The starting design is a 68-residue minibinder, two helices joined by a short loop, and it lays both helices against a bacterial DNA methyltransferase. All structures and binding outcomes here come from computation, not measurement.

The target sequence: MTKLYNLKRQKQTRRRLRRDRTKAEAILWSRLRNRQLGYKFRRQYGIGKYVVDFCCPSVKLVVELDGGIHNSPEQAIKDRRRQKFLEDLGLRVKRYLNKDVASNLDDVLKDLFKVCKDLSVGEE

The starting binder: GEEDDEEDDIEDLRDMAKMAIDIMRRIKRTSNKKTRRRLFNQLIEFAKSFFEKVLRAARRRARRRRRQ

Predicted structure:
Amino acid sequence: MTKLYNLKRQKQTRRRLRRDRTKAEAILWSRLRNRQLGYKFRRQYGIGKYVVDFCCPSVKLVVELDGGIHNSPEQAIKDRRRQKFLEDLGLRVKRYLNKDVASNLDDVLKDLFKVCKDLSVGEE
Amino acid sequence: GEEDDEEDDIEDLRDMAKMAIDIMRRIKRTSNKKTRRRLFNQLIEFAKSFFEKVLRAARRRARRRRRQ
Repeated sequence: MTKLYNLKRQKQTRRRLRRDRTKAEAILWSRLRNRQLGYKFRRQYGIGKYVVDFCCPSVKLVVELDGGIHNSPEQAIKDRRRQKFLEDLGLRVKRYLNKDVASNLDDVLKDLFKVCKDLSVGEE
Repeated sequence: GEEDDEEDDIEDLRDMAKMAIDIMRRIKRTSNKKTRRRLFNQLIEFAKSFFEKVLRAARRRARRRRRQ
């Protein structure tokens, strides 16, 4: 009985997290698309065997949305491998919390614009 | 529109090509054997995704021509 309740609770948590990520992704994309920050962003962008949430290839920036939940040791290893691959390609990875996209969107956009600007100037 | 999508595909492929060239330059100037091997493996993984994007862009163009 306790094991069954725990499995049901875990399933509901995964469904909620998926909905929150989907909402945050849509919110951010609505402000990134069509060069609205002055840079071309692409969503669900394939780089090698990985798909990243957003990418601005011209300044080599990857943007990832984060739910803020601590992962298993196995997932942490996978996350480090993904990070290393992106960095080996010269990509900068910037992460924002889903809650910040939902509740502090203007601050996220100001930070993203500054990051893009800094990367375009510092490119060597 | 659909012509904007074709220009987007070309721009994307150009950007990916620039990234590949940058990796090749790093491989050429790296003396550390372990780092050079790692970068070469990453370049191969990147090239697979580039090739897939080329095929998708070609398929989108073919679909557009059939609709005309």

The binder's first helix works mostly through charge. Its Asp8, Glu11, Asp12 and Asp22 form salt bridges with the target's Lys40, Arg35, Arg42 and Lys60, respectively. On the second helix, Arg38, Leu39, Gln42 and Glu45 meet a target helix carrying Lys84, Phe85 and Asp88, while Ser49 and Lys53 hydrogen bond to the target backbone at Gly48 and Gly46. There is also a hydrophobic patch, where the binder's Ile23 and Phe46 share the target's Leu89 and Phe46 reaches the target's Ile47.

The first mutant combines Glu45Leu and Glu52Gln, and what it produces is weaker predicted binding than the starting design, our initial baseline. The binder's Leu45 rests on the target's Phe85, as the glutamate does, and position 52 has no lasting contact in either form. Elsewhere, binder Asp8 gains packing with target Lys40, while binder Lys53 loses packing with target Gly46. Leucine beside an aromatic ring is reasonable chemistry, and these shifts don't clearly explain the setback.

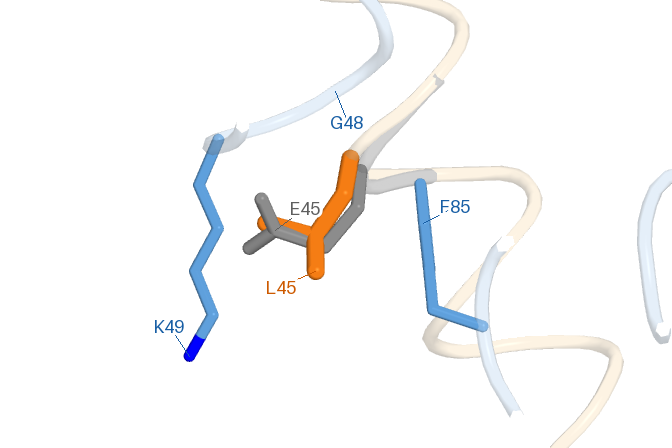
Glu45Leu beside the target's Gly48, Lys49 and Phe85, with the old side chain in gray, the new one in orange and target residues in blue. In every panel, a dashed line is a polar contact in that particular model; a bond that most other predictions lack is treated as absent in the text.

With Arg26Lys and Lys53His, predicted affinity seems far lower than the baseline's. In the baseline, binder Arg26 hydrogen bonds to the backbone of target Asp88, and binder Lys53 lies against target Tyr45 while bonding to the backbone of Gly46. Both replacements shorten the reach of a hydrogen bond donor, which could matter, but the mutant has no reliable bound structure to inspect.

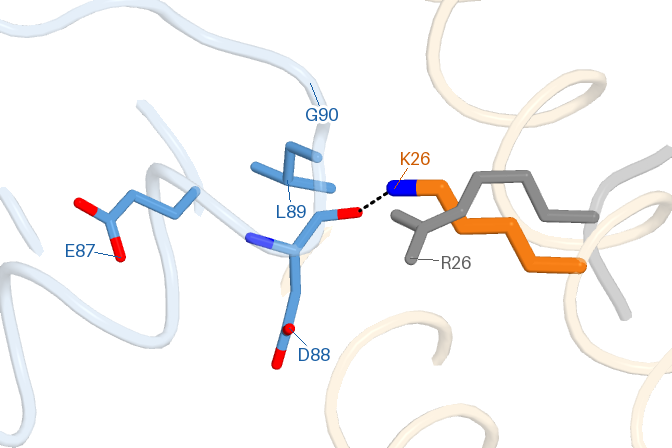
Arg26Lys with the target's Glu87, Asp88, Leu89 and Gly90.

Next the binder is altered by Glu11Arg and Lys53His, and its modelled grip loosens. Position 11 gives up its salt bridge to the target's Arg35, as one would expect when a positive charge replaces a negative one. His53 still touches target Tyr45 and bonds to the Gly46 backbone, but no longer packs against that glycine. The binder's Asp8 and Asp12 also lose hydrogen bonds to the target's Arg42 and Tyr45. Either mutation could be responsible.

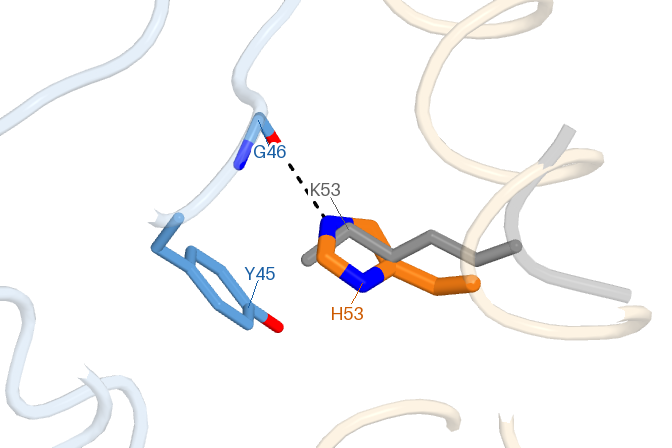
Lys53His next to the target's Tyr45 and Gly46.

My reading of the prediction is that Glu11Trp alone greatly weakens binding. The binder no longer settles into a convincing position. Tryptophan cannot replace the salt bridge to target Arg35, and a bulky neutral ring is probably a poor match for a surface that also presents Lys40 and Arg42.

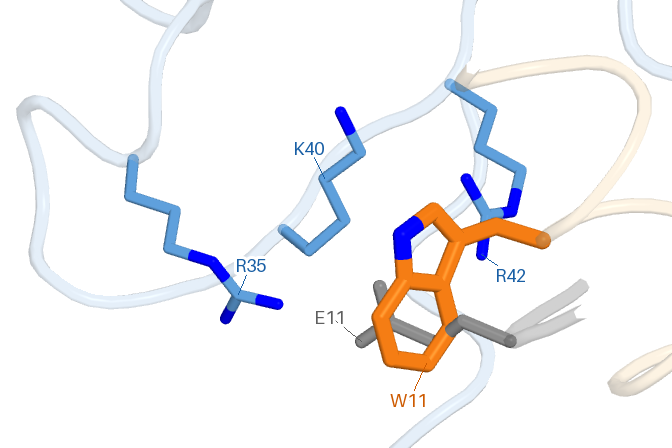
Glu11Trp near the target's Arg35, Lys40 and Arg42.

Gln42Ala with Phe46His probably impairs binding severely, going by the computed result. The baseline's Gln42 touches target Phe85 and hydrogen bonds to Asp88, while its Phe46 covers target Ile47 and Leu89. Removing a hydrogen bond while making the neighboring ring smaller and more polar may be too much for this baseline, though no dependable complex emerges to confirm it.

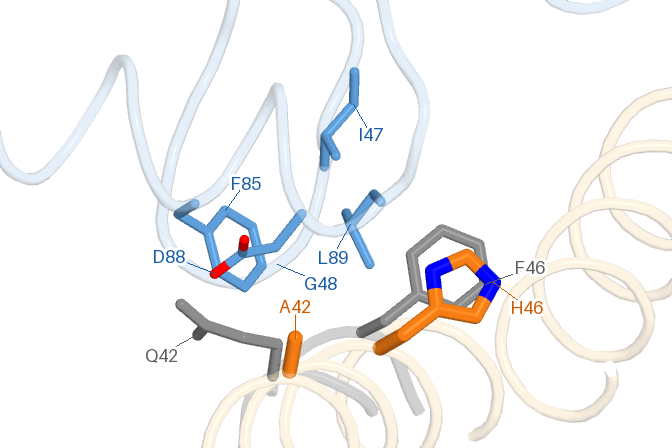
Gln42Ala and Phe46His with the target's Ile47, Phe85, Asp88 and Leu89.

What Glu11Trp and Arg38Glu produce together is much weaker predicted binding, with no clear docking arrangement. The binder's Arg38 sits near the target's like-charged Lys84 but also forms a salt bridge with its Asp88, so reversing the charge may just exchange one repulsion for another. Since Glu11Trp is very damaging alone, this mutant says little about position 38.

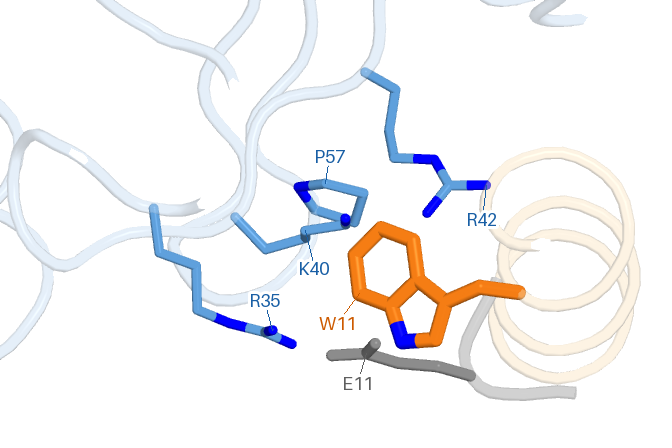
Glu11Trp among the target's Arg35, Lys40, Arg42 and Pro57.

Seemingly, the Asn32Pro mutant has about the same computed affinity as the baseline. This position lies in the binder's loop, where neither residue holds on to the target. Binder Arg38 loses its packing with target Lys84, and binder Lys53 its hydrogen bond to target Gly46, at no evident cost. The proline is not kept.

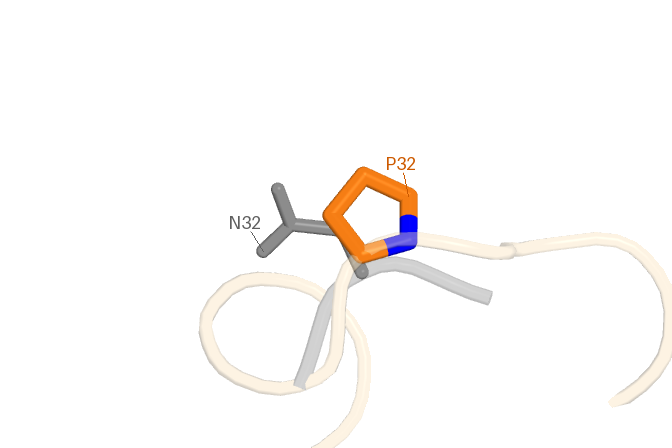
Asn32Pro, with no target residue near enough to draw.

The binder is altered by Asp12Leu and Arg38Val, and its predicted hold becomes far looser. Its Asp12 is well connected, packing against the target's Arg42 and Tyr45 with a salt bridge to the first and a hydrogen bond to the second. Hydrophobic replacements can supply neither those polar bonds nor Arg38's bridge to target Asp88, which may be why the mutant cannot be placed with confidence.

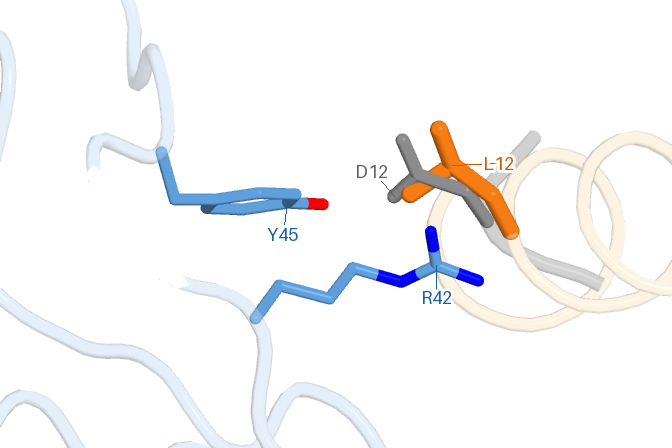
Asp12Leu beside the target's Arg42 and Tyr45.

My guess from the modelling is that Gln42Met with Glu45Leu weakens binding sharply. Both original residues touch the target's Phe85, so greasier side chains look plausible, yet no trustworthy complex results. Methionine gives up the hydrogen bond to target Asp88 while keeping similar bulk beside that charged residue, which may be a poor trade.

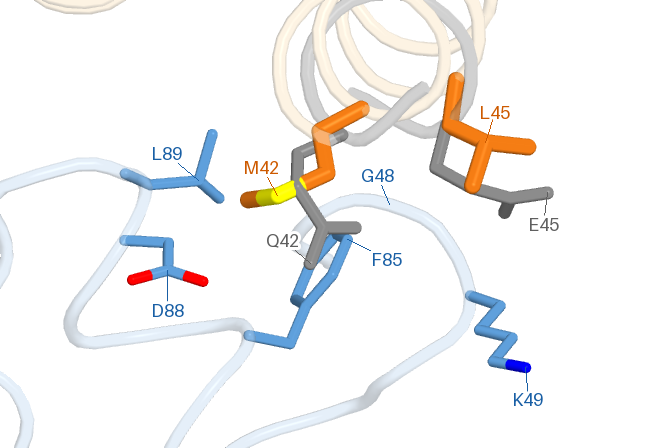
Gln42Met and Glu45Leu with the target's Lys49, Phe85, Asp88 and Leu89.

Ile23Leu probably improves binding, according to the prediction, and this mutant becomes the baseline. Both isomers sit on the binder's first helix and contact the target's Leu89. The only other change is that binder Arg38 stops packing against target Lys84. Leucine branches farther from the backbone and generally suits helices better, so it may fit more comfortably, but the contacts themselves don't explain the gain.

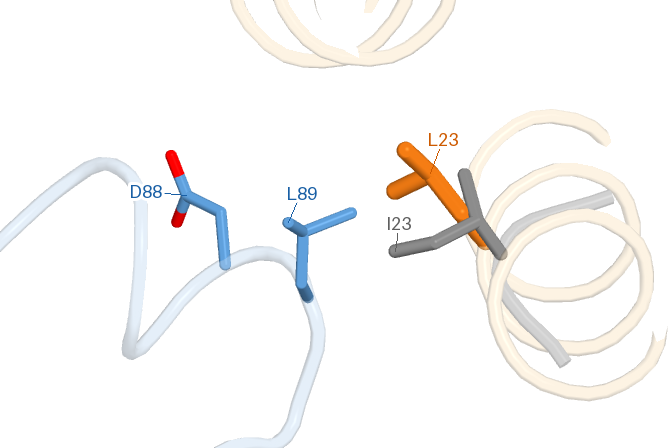
Ile23Leu near the target's Asp88 and Leu89.

What Gln42Phe and Lys53Tyr produce on this new baseline is far weaker computed binding. Before the change, binder Gln42 hydrogen bonds to target Asp88, and binder Lys53 to target Tyr45 and the Gly46 backbone. Afterward, the binder's placement is uncertain. Large, stiff rings may not fit where these flexible polar side chains do, although the two effects cannot be separated.

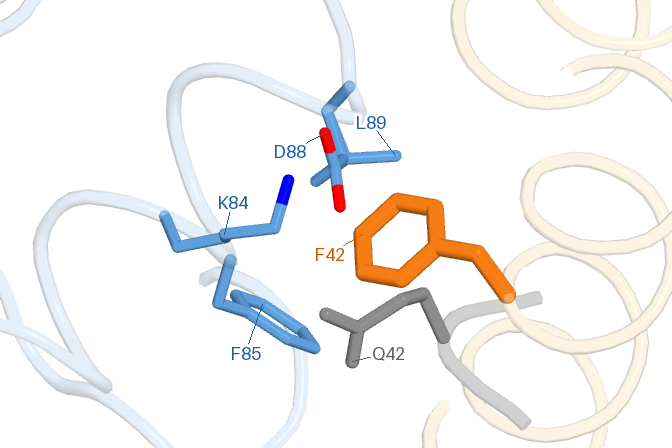
Gln42Phe with the target's Lys84, Phe85, Asp88 and Leu89.

The mutant carrying Gln42Ala and Glu45Leu appears to have higher predicted affinity than the baseline, and both mutations are carried forward. Ala42 lets go of the target's Asp88, but it and Leu45 both touch the target's Phe85. New packing appears between the binder's Asp15, Met19 and Arg38 and the target's Ser58, Lys60 and Lys84, respectively. Perhaps a small residue at 42 lets the helices settle differently. Each mutation has already appeared in a losing combination, so any benefit seems to depend on the surrounding residues.

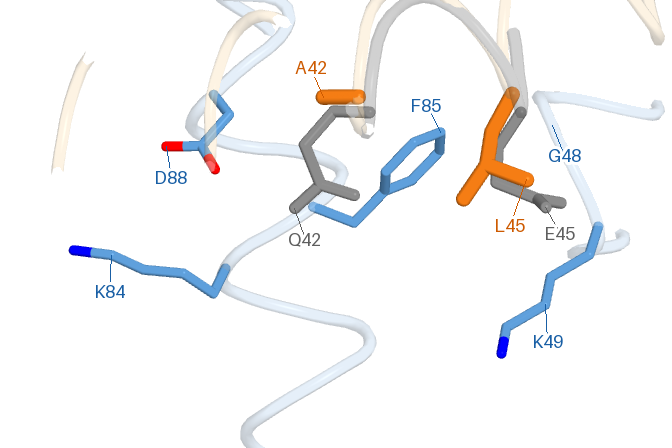
Gln42Ala and Glu45Leu beside the target's Lys49, Lys84, Phe85 and Asp88.

Now the binder is altered by Lys53His alone, and its modelled grip loosens greatly. The lysine hydrogen bonds to the target's Tyr45 and Gly46 backbone, whereas histidine here only leans on Gly46. Binder Asp12 also loses its bond to Tyr45, and the newly gained packing of binder Asp15 and Met19 disappears. Lysine's long, flexible arm likely serves this target strand in a way that a short ring can only partly imitate.

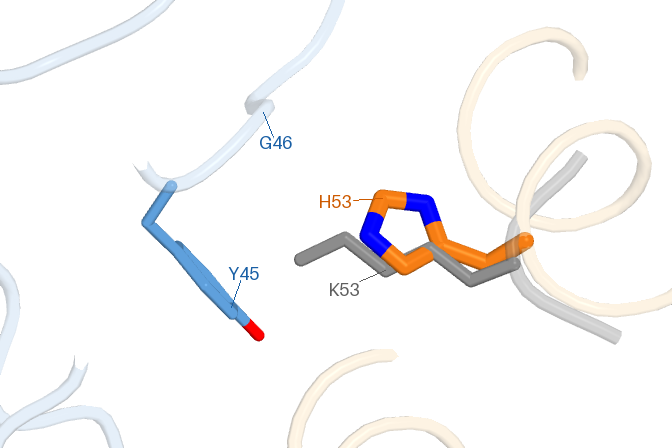
Lys53His with the target's Tyr45 and Gly46.

I take the prediction for Arg38Glu with Lys53Asn to mean much weaker binding, and no credible bound arrangement is found. The first mutation puts an acid where the binder has a salt bridge to target Asp88. The second shortens the side chain that reaches target Tyr45 and Gly46. Both are plausible causes.

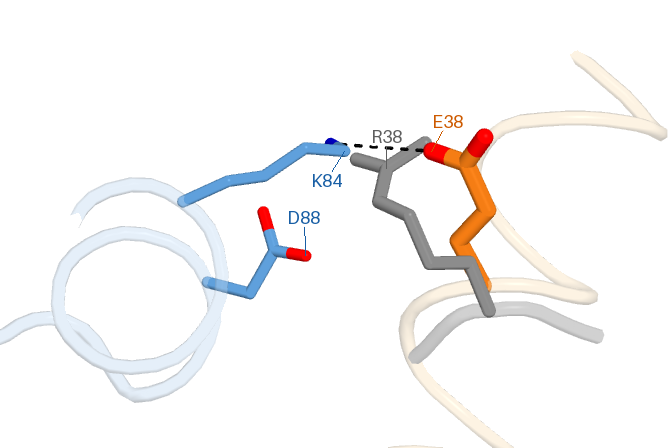
Arg38Glu near the target's Lys84 and Asp88.

Arg36Lys probably makes little difference to computed binding. The position is on the binder's second helix, but neither side chain engages the target consistently, and the positive charge is preserved. The baseline keeps its arginine.

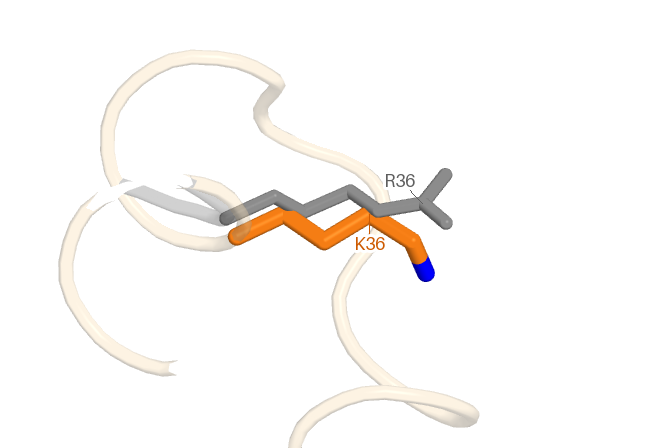
Arg36Lys, with no target residue close enough to show.

What Asp22Glu and Leu45Glu produce is essentially unaltered predicted binding, so neither is adopted. The longer acid at binder position 22 still pairs with target Lys60, and the restored Glu45 still lies against target Phe85. Unless the two effects cancel, leucine at 45 is not essential. That hints that Gln42Ala matters more in their earlier joint gain, though no mutant tests it alone.

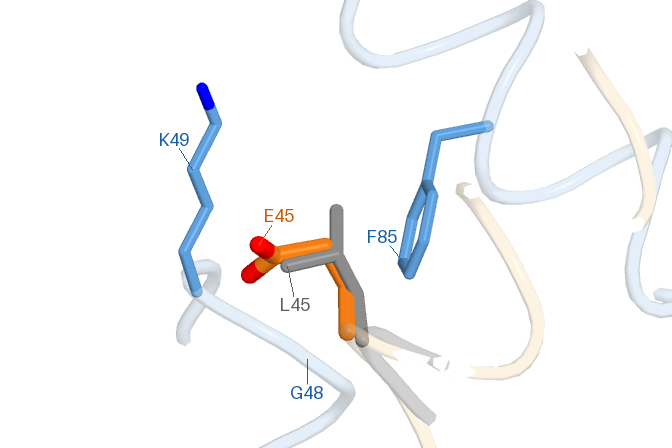
Leu45Glu beside the target's Gly48, Lys49 and Phe85.

With Arg26Lys and Phe46His, modelled affinity is seemingly higher, and this mutant takes over as the baseline. Arg26 hydrogen bonds to the target backbone at Glu87 and Asp88, whereas Lys26 only grazes those residues. His46 preserves the phenylalanine's contacts with target Ile47 and Leu89.

Along the first helix, binder Glu11 gains a salt bridge to target Arg42, binder Met19 leaves target Lys60 for Ile47 and Pro57, and binder Asp15 loses target Ser58. The extra charge pair and a more hydrophobic home for the methionine may outweigh the lost bonds. Both mutations fare badly with other partners on the starting design, and neither can claim the credit alone.

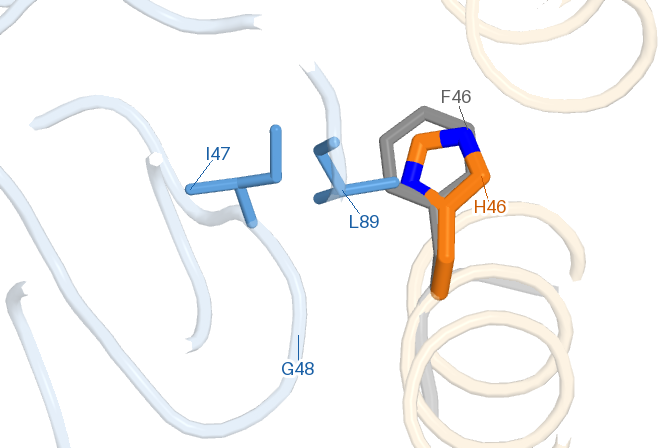
Phe46His next to the target's Ile47, Gly48 and Leu89.

The binder is altered by Lys53His and Arg61Ala, and its predicted hold slackens. His53 keeps the bond to the target's Gly46 backbone, but touches Tyr45 without hydrogen bonding to it. Binder Asp12 loses its own bond to that tyrosine, and binder Met19 comes off target Ile47. Position 61 has no steady contact before or after, so the histidine is the likelier cause. Neither mutation is kept.

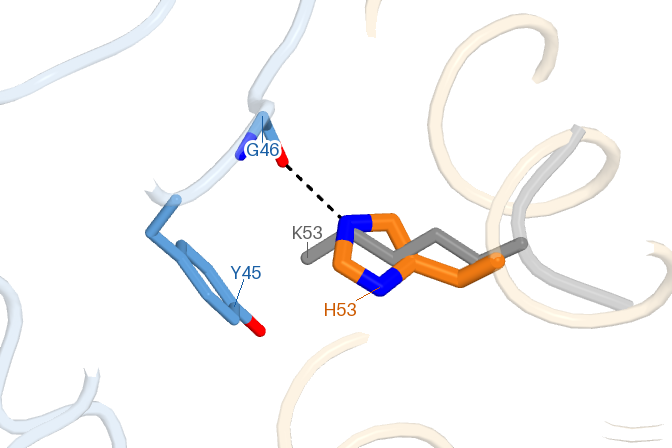
Lys53His beside the target's Tyr45 and Gly46.

The best design therefore carries Ile23Leu, Arg26Lys, Gln42Ala, Glu45Leu and Phe46His. It is predicted to bind far better than the starting design, with a confidently modelled interface.

Its sequence: GEEDDEEDDIEDLRDMAKMAIDLMRKIKRTSNKKTRRRLFNALILHAKSFFEKVLRAARRRARRRRRQ

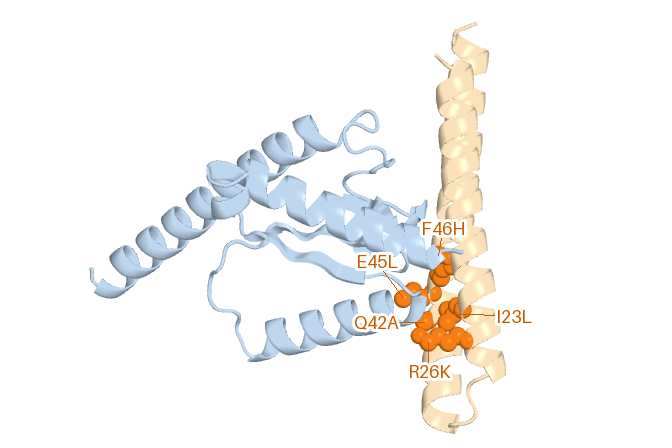
The whole final complex, with the target in pale blue, the binder in pale orange and the side chains that differ from the start as orange spheres.

Against this target, the predictions favor a binder with an acidic first helix. Its Asp8, Glu11 and Asp12 engage the target's cluster of Arg35, Lys40 and Arg42, and either acid at position 22 seems able to pair with target Lys60. On the second helix they favor Lys53 for hydrogen bonds to target Tyr45 and Gly46. The best design also retains Ser49 against the target's Gly48 backbone and Arg38 opposite its Asp88.

Between these polar anchors, the predictions favor side chains of modest size. Binder Met19 lies on target Ile47, Pro57 and Leu91, and binder Leu23 on target Leu89. Alanine at 42 faces target Phe85, alongside either leucine or glutamate at 45. A ring at 46 covers target Ile47 and Leu89, with histidine working in the company of the binder's Leu23 and Lys26.

The changes to avoid, on this computed evidence, are removing the binder's acid at 11 and replacing Lys53. Losing Asp12 or Arg38, or putting a large hydrophobic residue at 42, also looks risky, though those changes appear only in pairs. The central positions are best judged together, since Ala42 and His46 fare very poorly on the starting design and yet both belong to the design the predictions favor most.